The target was halocyanin from Halobacteria: MVTDGDQYYFDPIGLFVEPGTTATWVNVSGAHSTVAYAESNDQAETTRIPSDAEPWSSEVLSEADATFEHTLETTGTYDYFCGPHKSLGMIGRLVVGEPGGPATEGQPPDGELPDSQTIVDQGAVSYGDFAG

The starting binder was a nanobody, numbered here sequentially along its chain: QVQLQESGGGLVQAGGSLRLSCAVSGSSLSRLIVGWYRQAPGKQREFVASILTDGTTYYRDSVKGRFTISRDNAKNTVYLQMNSLKPEDTAVYYCNAADPSEYHGGRGPDYWGQGTQVTVSS

Backbone model:
């Protein structure tokens, strides 16, 4: 999770993992959170994680190297955002096992993400490569 | 063109209070996400607090309960009330603003003030 001048982003912006993987978000700079696009999360306007998946919502991490972990069991595509920077387009995507679920249709309301199959094919999509 | 002007910094004894102001011109404050950042000598600039267009607030953990960010849309001004100040709060405090309509994919212009020095003596 990165603040860099006039940019707020997750890097990699897209990441492939196997089911059962514990993903770790590390705060590099600035203050950020990670929040799944799930109805149970107040700021989420839509659901963009698999229907059987466990949602998550971290607190705002403001210290360098602070972490948040979430274990991903259900196969599919998971879209997430930073609470403080959601409307600035600070969003990311995980693909667990293979693409699937509501996130495979369209883009999130807060910006664009790499295609799910591209994430699977490449293993990770860096923010720099995606944003150009 | 959005412009930001901080005021209210100064020297204060530990345990004291200060209120910083960020006066916004060139846009309506109601459209902006506004934040306070600080930078101590030899350190990276760090987040302090922010207030979103809908009034949602976020705080760095070390200032929660001591600092309060607020906005007055009629005066086009954002405030940072700093209570129970400690020597480690000593820094130059910067106001930052961003207009969500100018952003695409986390990329867009930020607007920064010149900064105001806050010094907390023991």
């Amino acid at each position: 999770m990165v603040t860099d001048g006039d940019q707020y982003y997750f890097d990699p912006i897209g990441l492939f993992v196997e089911p059962g993987t514990t993903a770790t978000w590390v705060n590099v700079s600035g203050a950020h959170s990670t929040v799944a696009y799930a109805e149970s999360n107040d700021q989420a306007e839509t659901t963009r994680i698999p229907s059987d998946a466990e949602p998550w919502s971290s607190e705002v991490l403001s210290e360098a190297d602070a972490t948040f972990e979430h274990t991903l069991e259900t196969t599919g595509t998971y879209d997430y955002f930073c609470g403080p920077h959601k409307s600035l387009g600070m969003i990311g995507r995980l693909v667990v096992g293979e693409p699937g679920g509501p996130a495979t249709e369209g883009q999130p309301p807060d910006g664009e993400l790499p295609d799910s199959q591209t994430i699977v094919d490449q293993g990770a999509v860096s923010y720099g490569d995606f944003a150009g | 063109q959005v412009q930001l002007q901080e005021s209210g910094g100064g020297l204060v004894q530990a345990g004291g209070s200060l209120r910083l102001s960020c006066a916004v011109s060139g846009s309506s404050l109601s459209r902006l996400i506004v934040g306070w950042y600080r930078q101590a000598p030899g350190k990276q600039r760090e987040f302090v607090a922010s207030i979103l267009t809908d009034g949602t607030t976020y705080y760095r953990d070390s200032v929660k309960g001591r600092f309060t960010i607020s906005r007055d849309n009629a005066k086009n001004t954002v405030y940072l009330q700093m209570n129970s100040l400690k020597p480690e709060d000593t820094a130059v405090y910067y106001c930052n603003a961003a207009d969500p309509s100018e952003y695409h994919g986390g990329r867009g212009p930020d607007y920064w003030g010149q900064g105001t020095q806050v010094t907390v003596s023991s």

All structures and binding effects described here were predicted by computation, and none was measured in the laboratory.

## Mutant 1

The first mutant combined Thr53→Ser in CDR2 with Gly108→Val and Asp110→Ser in CDR3. Its parent, the starting nanobody, had no reliable pose on the target, so the old residues had no known contacts. Against the parent, this mutant lost on predicted affinity. It could not be placed reliably either, and no single mutation could be blamed.

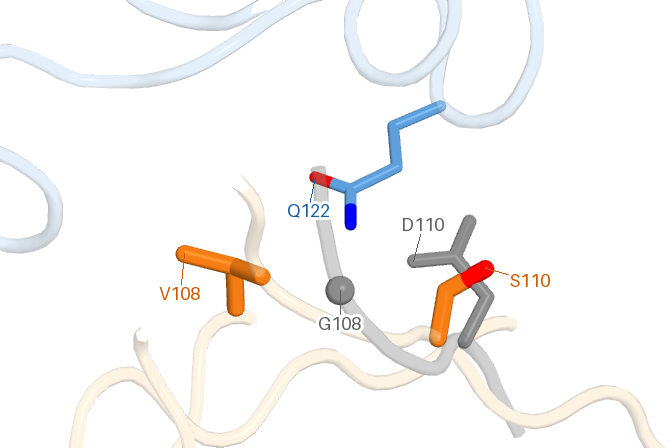
Asp110→Ser and Gly108→Val are shown with the parent laid onto the mutant's pose, with old side chains in gray, new ones in orange and the target's Gln122 in blue. Here and below, any dashes link polar atoms that lie close in one sampled model; the text counts only contacts that most of the models share.

## Mutant 2

Gly108→Asn put a polar amide on a CDR3 glycine that had no established partner. The mutant was predicted to engage the target less tightly than the parent, which remained the starting nanobody. Its pose was uncertain too, so no contact explained the loss.

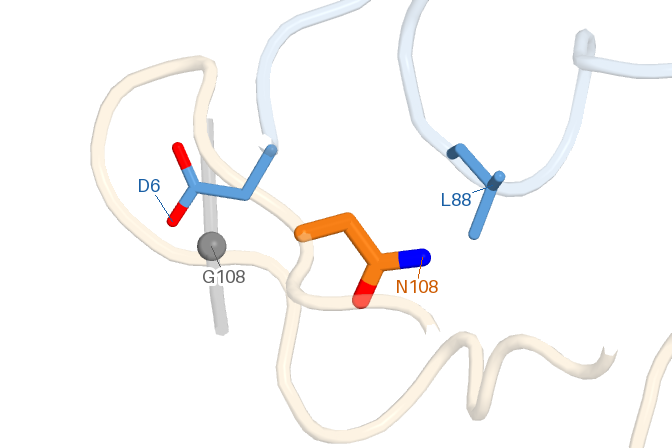
Gly108→Asn is shown with the target's Asp6 and Leu88.

## Mutant 3

Leu52→Glu added a negative charge to CDR2, while Ala98→Phe and Gly108→Ile added hydrophobic bulk to CDR3. None of the old residues had defined contacts. For binding the target, the combination was predicted to be inferior to the parent. No dependable pose emerged, and the three effects could not be separated.

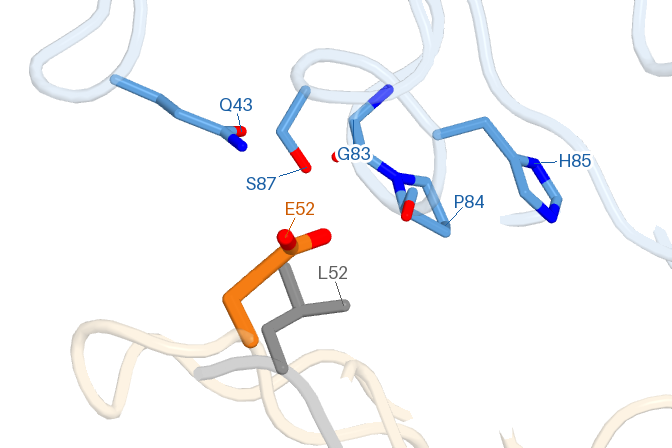
Leu52→Glu is shown with the target's Gln43, Gly83, Pro84, His85 and Ser87.

## Mutant 4

Tyr103→Leu, Arg107→Leu and Asp110→Phe replaced three polar or charged CDR3 residues, all without known partners, with hydrophobic ones. The binder's modelled hold on the target loosened. The greasier loop found no convincing site, and the parent was kept.

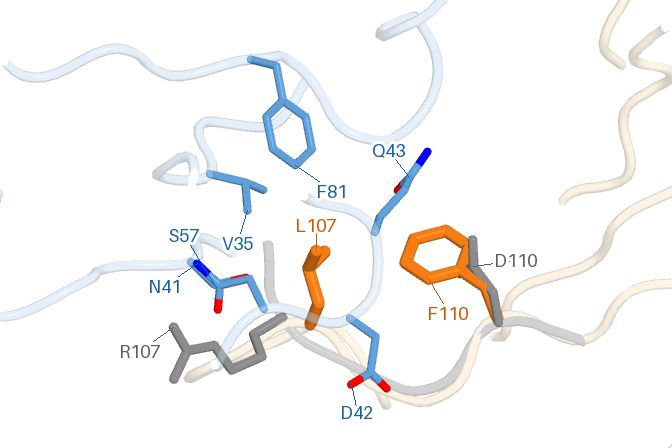
Arg107→Leu and Asp110→Phe are shown near the target's Val35, Asn41, Asp42, Gln43, Ser57 and Phe81, with the parent laid onto the mutant's pose.

## Mutant 5

Gly108→Ile was tried alone, placing a branched side chain on the CDR3 glycine, whose contacts were still unknown. Computed affinity turned out lower than the parent's. Isoleucine restricts the backbone far more than glycine does, but without a trustworthy pose its role here stayed unclear.

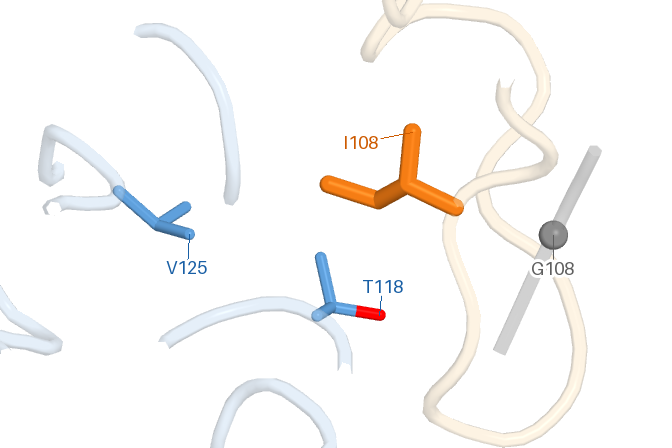
Gly108→Ile is shown near the target's Thr118 and Val125, with the parent laid onto the mutant's pose.

## Mutant 6

Arg107→Ser removed a long, positively charged CDR3 side chain with no assigned partner. This mutant lost to the parent on predicted affinity. The charge may have been useful against this acidic target, although neither design had a pose that could confirm it.

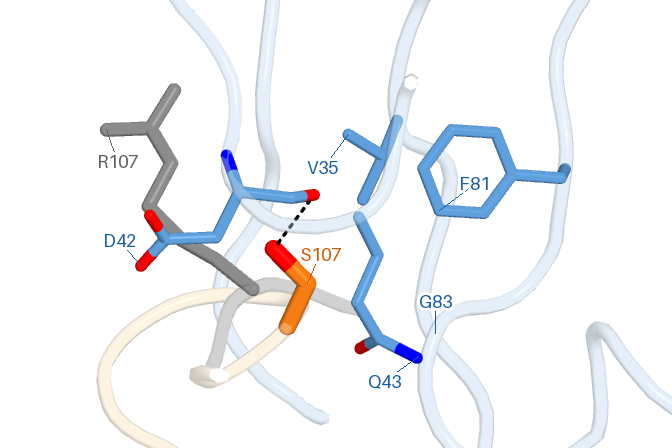
Arg107→Ser is shown near the target's Val35, Asp42, Gln43, Phe81 and Gly83, with the parent laid onto the mutant's pose.

## Mutant 7

Tyr103→Glu exchanged a CDR3 aromatic ring, whose contacts were undefined, for a carboxylate. The binder bearing it was expected to engage the target less tightly than the parent. Its placement remained uncertain and offered no structural explanation.

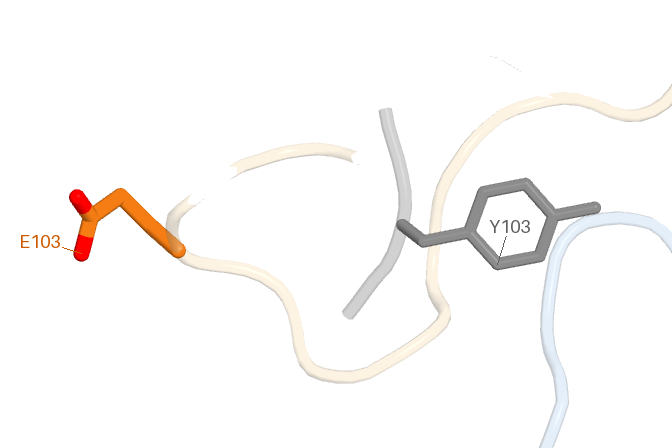
Tyr103→Glu is shown with the parent laid onto the mutant's pose and no target residue close enough to draw.

## Mutant 8

Asn96→Thr and Ala98→Gly altered the beginning of CDR3, and Gly106→Leu added bulk further along it. The old residues again had no known contacts. In predicted binding, the mutant was inferior to the parent. It had no settled pose to account for this, and the starting nanobody remained the parent.

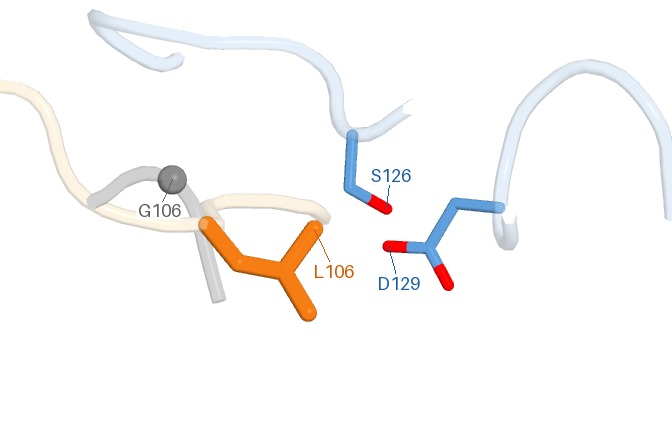
Gly106→Leu is shown near the target's Ser126 and Asp129, with the parent laid onto the mutant's pose.

## Mutant 9

Pro100→His replaced a rigid CDR3 residue, so far without a defined partner, with one bearing an imidazole ring and a backbone NH. The predicted hold on the target tightened greatly. The binder now had a credible pose, with His100 resting against the target's helical Ser87. That contact seemed too modest to explain so large a gain, and removing proline's constraint may have helped the loop settle. This mutant became the parent.

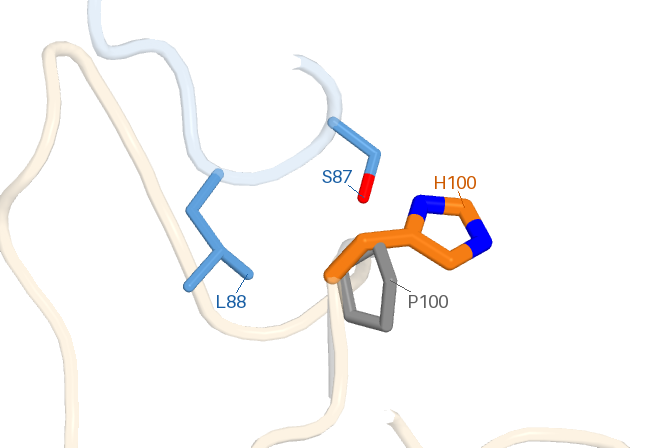
Pro100→His is shown with the target's Ser87 and Leu88.

## Mutant 10

Leu52→Glu was tried alone on the new parent, in which this CDR2 leucine lay against the target's Pro84. Predicted affinity turned out higher.

Glu52 kept the Pro84 contact and added hydrogen bonds to the backbone of the target's Lys86 and Ser87 and to the Ser87 side chain. The binder's Thr56 also came to touch the target's Gln43. The target's Lys86 and Ser87 begin a short helix, where exposed backbone NH groups typically welcome a carboxylate, so glutamate probably satisfied donors that leucine could not. The same mutation had been in mutant 3, but alongside two others and without His100. It was now carried forward.

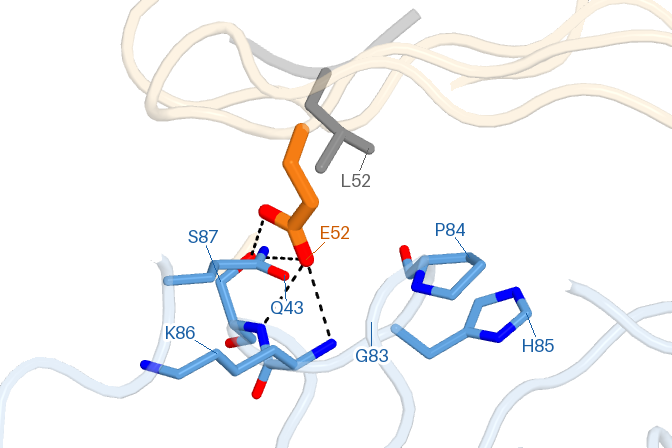
Leu52→Glu is shown with the target's Gln43, Gly83, Pro84, His85, Lys86 and Ser87.

## Mutant 11

Ala98→Leu enlarged a CDR3 side chain that touched the target's Leu88. The mutant roughly tied with the parent on predicted affinity.

Leu98 reached the target's Tyr8 as well as Leu88. The binder's framework Phe47 gained contact with the target's Ser62, and its Asp61 was no longer close to the target's like-charged Glu59. However, the binder's Gly108 lost a backbone hydrogen bond to the target's Asp6. The gains and the loss may have cancelled, and the parent was kept.

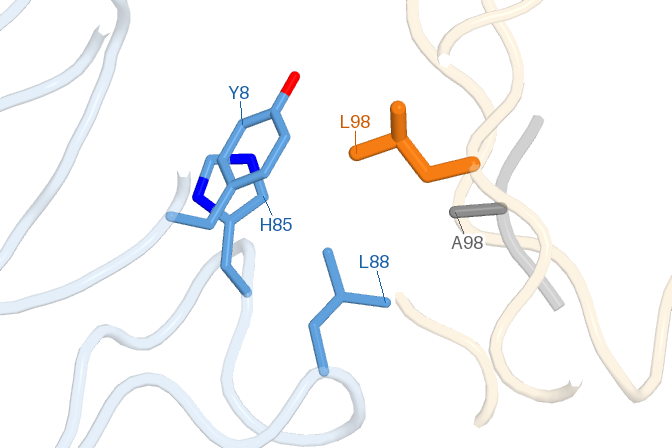
Ala98→Leu is shown with the target's Tyr8, His85 and Leu88.

## Mutant 12

Thr56→Ser in CDR2 was combined with Ala98→Leu and Gly108→Asn in CDR3. In the parent, Thr56 touched the target's Gln43, Ala98 touched its Leu88, and Gly108 made a backbone-to-backbone hydrogen bond with its Asp6. The mutant was predicted to engage the target far less tightly than the parent.

The new residues kept those contacts, while Leu98 added the target's Tyr8 and Asn108 its Leu88. The binder's Arg107 even gained a salt bridge to the target's Asp6. Elsewhere in CDR3, though, Tyr103 lost its packing against the target's Tyr8, Gly106 lost its backbone hydrogen bond to that residue, and Gly105 lost one to the target's Tyr127. A poorer fit of the loop tip probably outweighed the local gains, and the mutant was dropped.

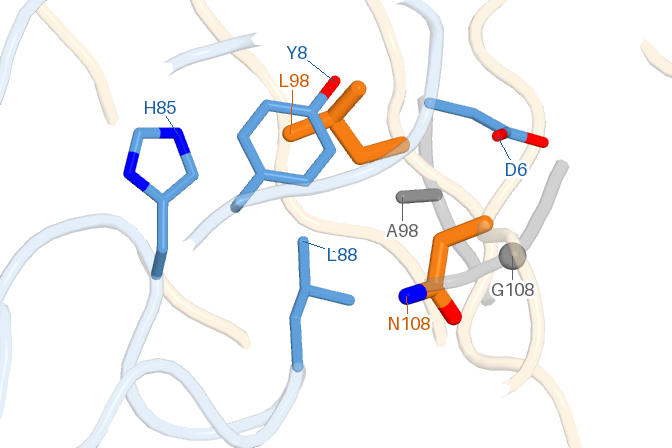
Gly108→Asn and Ala98→Leu are shown with the target's Asp6, Tyr8, His85 and Leu88.

## Mutant 13

Gly108→Asn was made alone, at the glycine whose backbone bonded to that of the target's Asp6. The binder was predicted to be far inferior to the parent at binding the target. It no longer had a reliable pose. In this parent's loop, asparagine was therefore damaging by itself, which made it a plausible contributor to the loss in mutant 12.

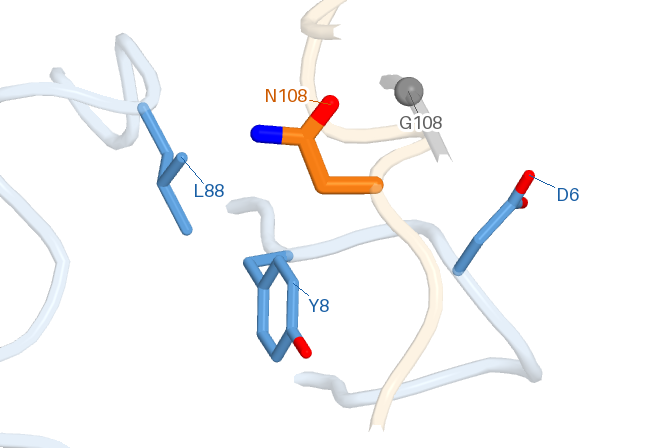
Gly108→Asn is shown with the target's Asp6, Tyr8 and Leu88.

## Mutant 14

Thr56→Ser removed a methyl group from the CDR2 residue lying against the target's Gln43. The modelled hold on the target was essentially unchanged. Ser56 only grazed Gln43, which suggested that this contact contributed little. The parent kept its threonine.

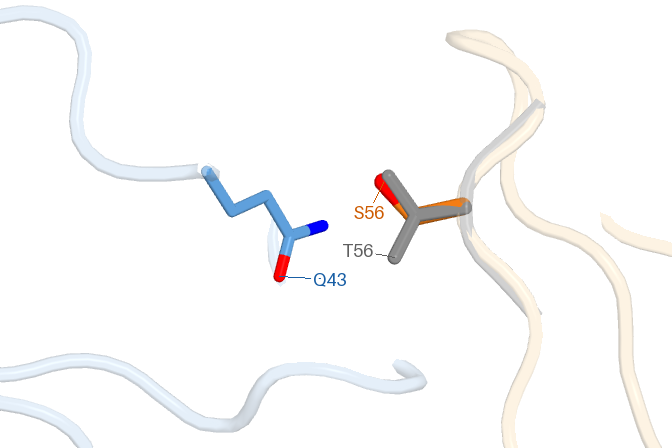
Thr56→Ser is shown with the target's Gln43.

## Mutant 15

Ala98→Leu and Gly108→Asn were joined by Asp110→Glu, which lengthened an acidic CDR3 side chain. In the parent, Ala98 touched the target's Leu88, Gly108 bonded to its Asp6 backbone, and Asp110 both hydrogen-bonded to and leaned against its Tyr8. Computed affinity turned out far lower. The pose became uncertain, and the mutant was discarded. Asn108 alone had caused a similar loss, so little could be learned about Glu110.

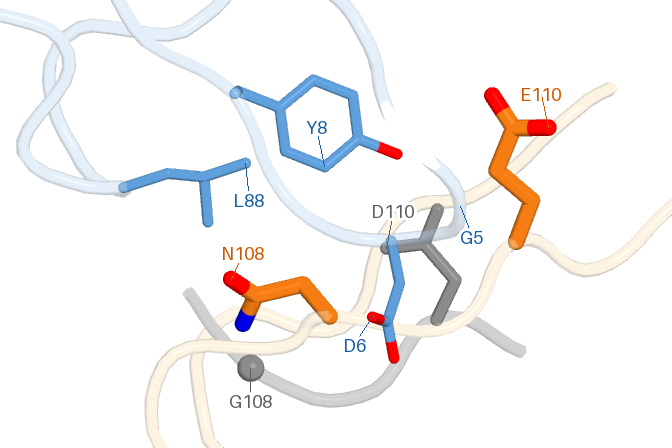
Gly108→Asn and Asp110→Glu are shown with the target's Gly5, Asp6, Tyr8 and Leu88.

## Mutant 16

Gly108→His placed a ring on the CDR3 residue that paired with the backbone of the target's Asp6. The mutant lost heavily to the parent on predicted affinity. It also lacked a dependable pose. As with asparagine, the loop in this parent seemed unable to take a side chain here without being disturbed.

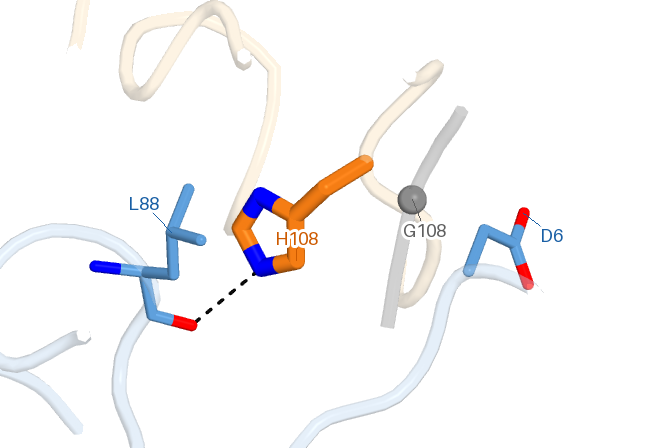
Gly108→His is shown with the target's Asp6 and Leu88.

## Mutant 17

Ala98→Leu and Gly108→Asn were combined with His100→Pro, which restored the original proline. In the parent, Ala98 touched the target's Leu88, His100 touched its Ser87, and Gly108 bonded to its Asp6 backbone. The mutant was predicted to engage the target more tightly than the parent, and all three mutations were kept.

Leu98 and Asn108 each packed against the target's Tyr8 and Leu88, with Asn108 retaining the backbone bond to Asp6. Pro100 touched the target's Ser87 and Leu88. The binder's Tyr103 gained a hydrogen bond to the target's Tyr8 backbone, Arg107 formed a salt bridge with its Asp6, and Gly106 took over from Gly105 in bonding to its Tyr127. Gly106 gave up a backbone bond to the target's Leu88, and Asp110 no longer packed against its Tyr8.

This mutant differed from mutant 12 only at positions 100 and 56, and the change at 56 had been neutral alone. Proline therefore probably gave the loop a shape that could accommodate Asn108. That pair had not been enough in mutant 2, which lacked Glu52 and Leu98, so the gain appeared to depend on the combination.

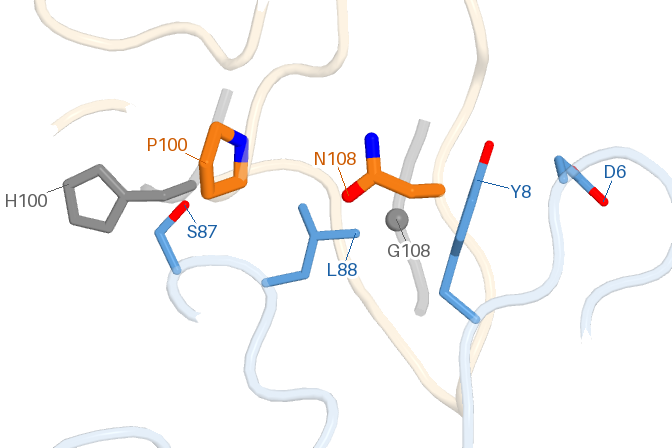
Gly108→Asn and His100→Pro are shown with the target's Asp6, Tyr8, Ser87 and Leu88.

## Best design and what the predictions favored

Mutant 17 was the best design overall: QVQLQESGGGLVQAGGSLRLSCAVSGSSLSRLIVGWYRQAPGKQREFVASIETDGTTYYRDSVKGRFTISRDNAKNTVYLQMNSLKPEDTAVYYCNALDPSEYHGGRNPDYWGQGTQVTVSS

It differed from the start by Leu52→Glu, Ala98→Leu and Gly108→Asn, had a confidently modelled interface, and was predicted to bind far better.

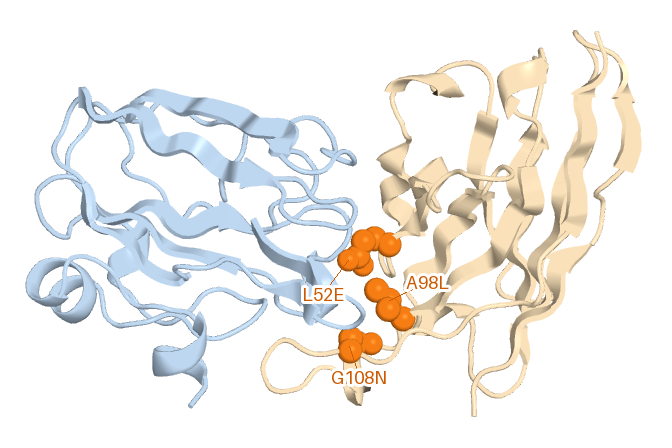
The whole final complex is shown with the target in pale blue, the binder in pale orange and the side chains that differ from the start as orange spheres.

The predictions favored a carboxylate at binder position 52 to accept hydrogen bonds from the target's Lys86 and Ser87. They also favored covering the target's Leu88 with the binder's Ile33 and Pro100, and both Leu88 and Tyr8 with Leu98, Tyr103 and Asn108. Along the target's Asp6 to Tyr8, the modelled interface used backbone hydrogen bonds from binder positions 106 and 108, a positive charge at 107 and a hydrogen bond from Asp110.

On the other side of the site, the binder's aromatic Phe47 covered the target's Ala31, Val60 and Ser62, and Tyr58 packed on its Val60, Gly83 and Pro84 while hydrogen-bonding to Gln43 and Gly83. The binder's Arg60 paired with the target's Ser62 and Glu63. These three binder residues were never varied, whereas position 56 accepted threonine or serine.

The predictions disfavored replacing Tyr103 with glutamate or Arg107 with serine, though both were tested only before a reliable pose existed. Above all, they argued against treating CDR3 positions independently: alongside His100, position 108 was best left as glycine, and asparagine there was favored only together with Glu52, Leu98 and Pro100.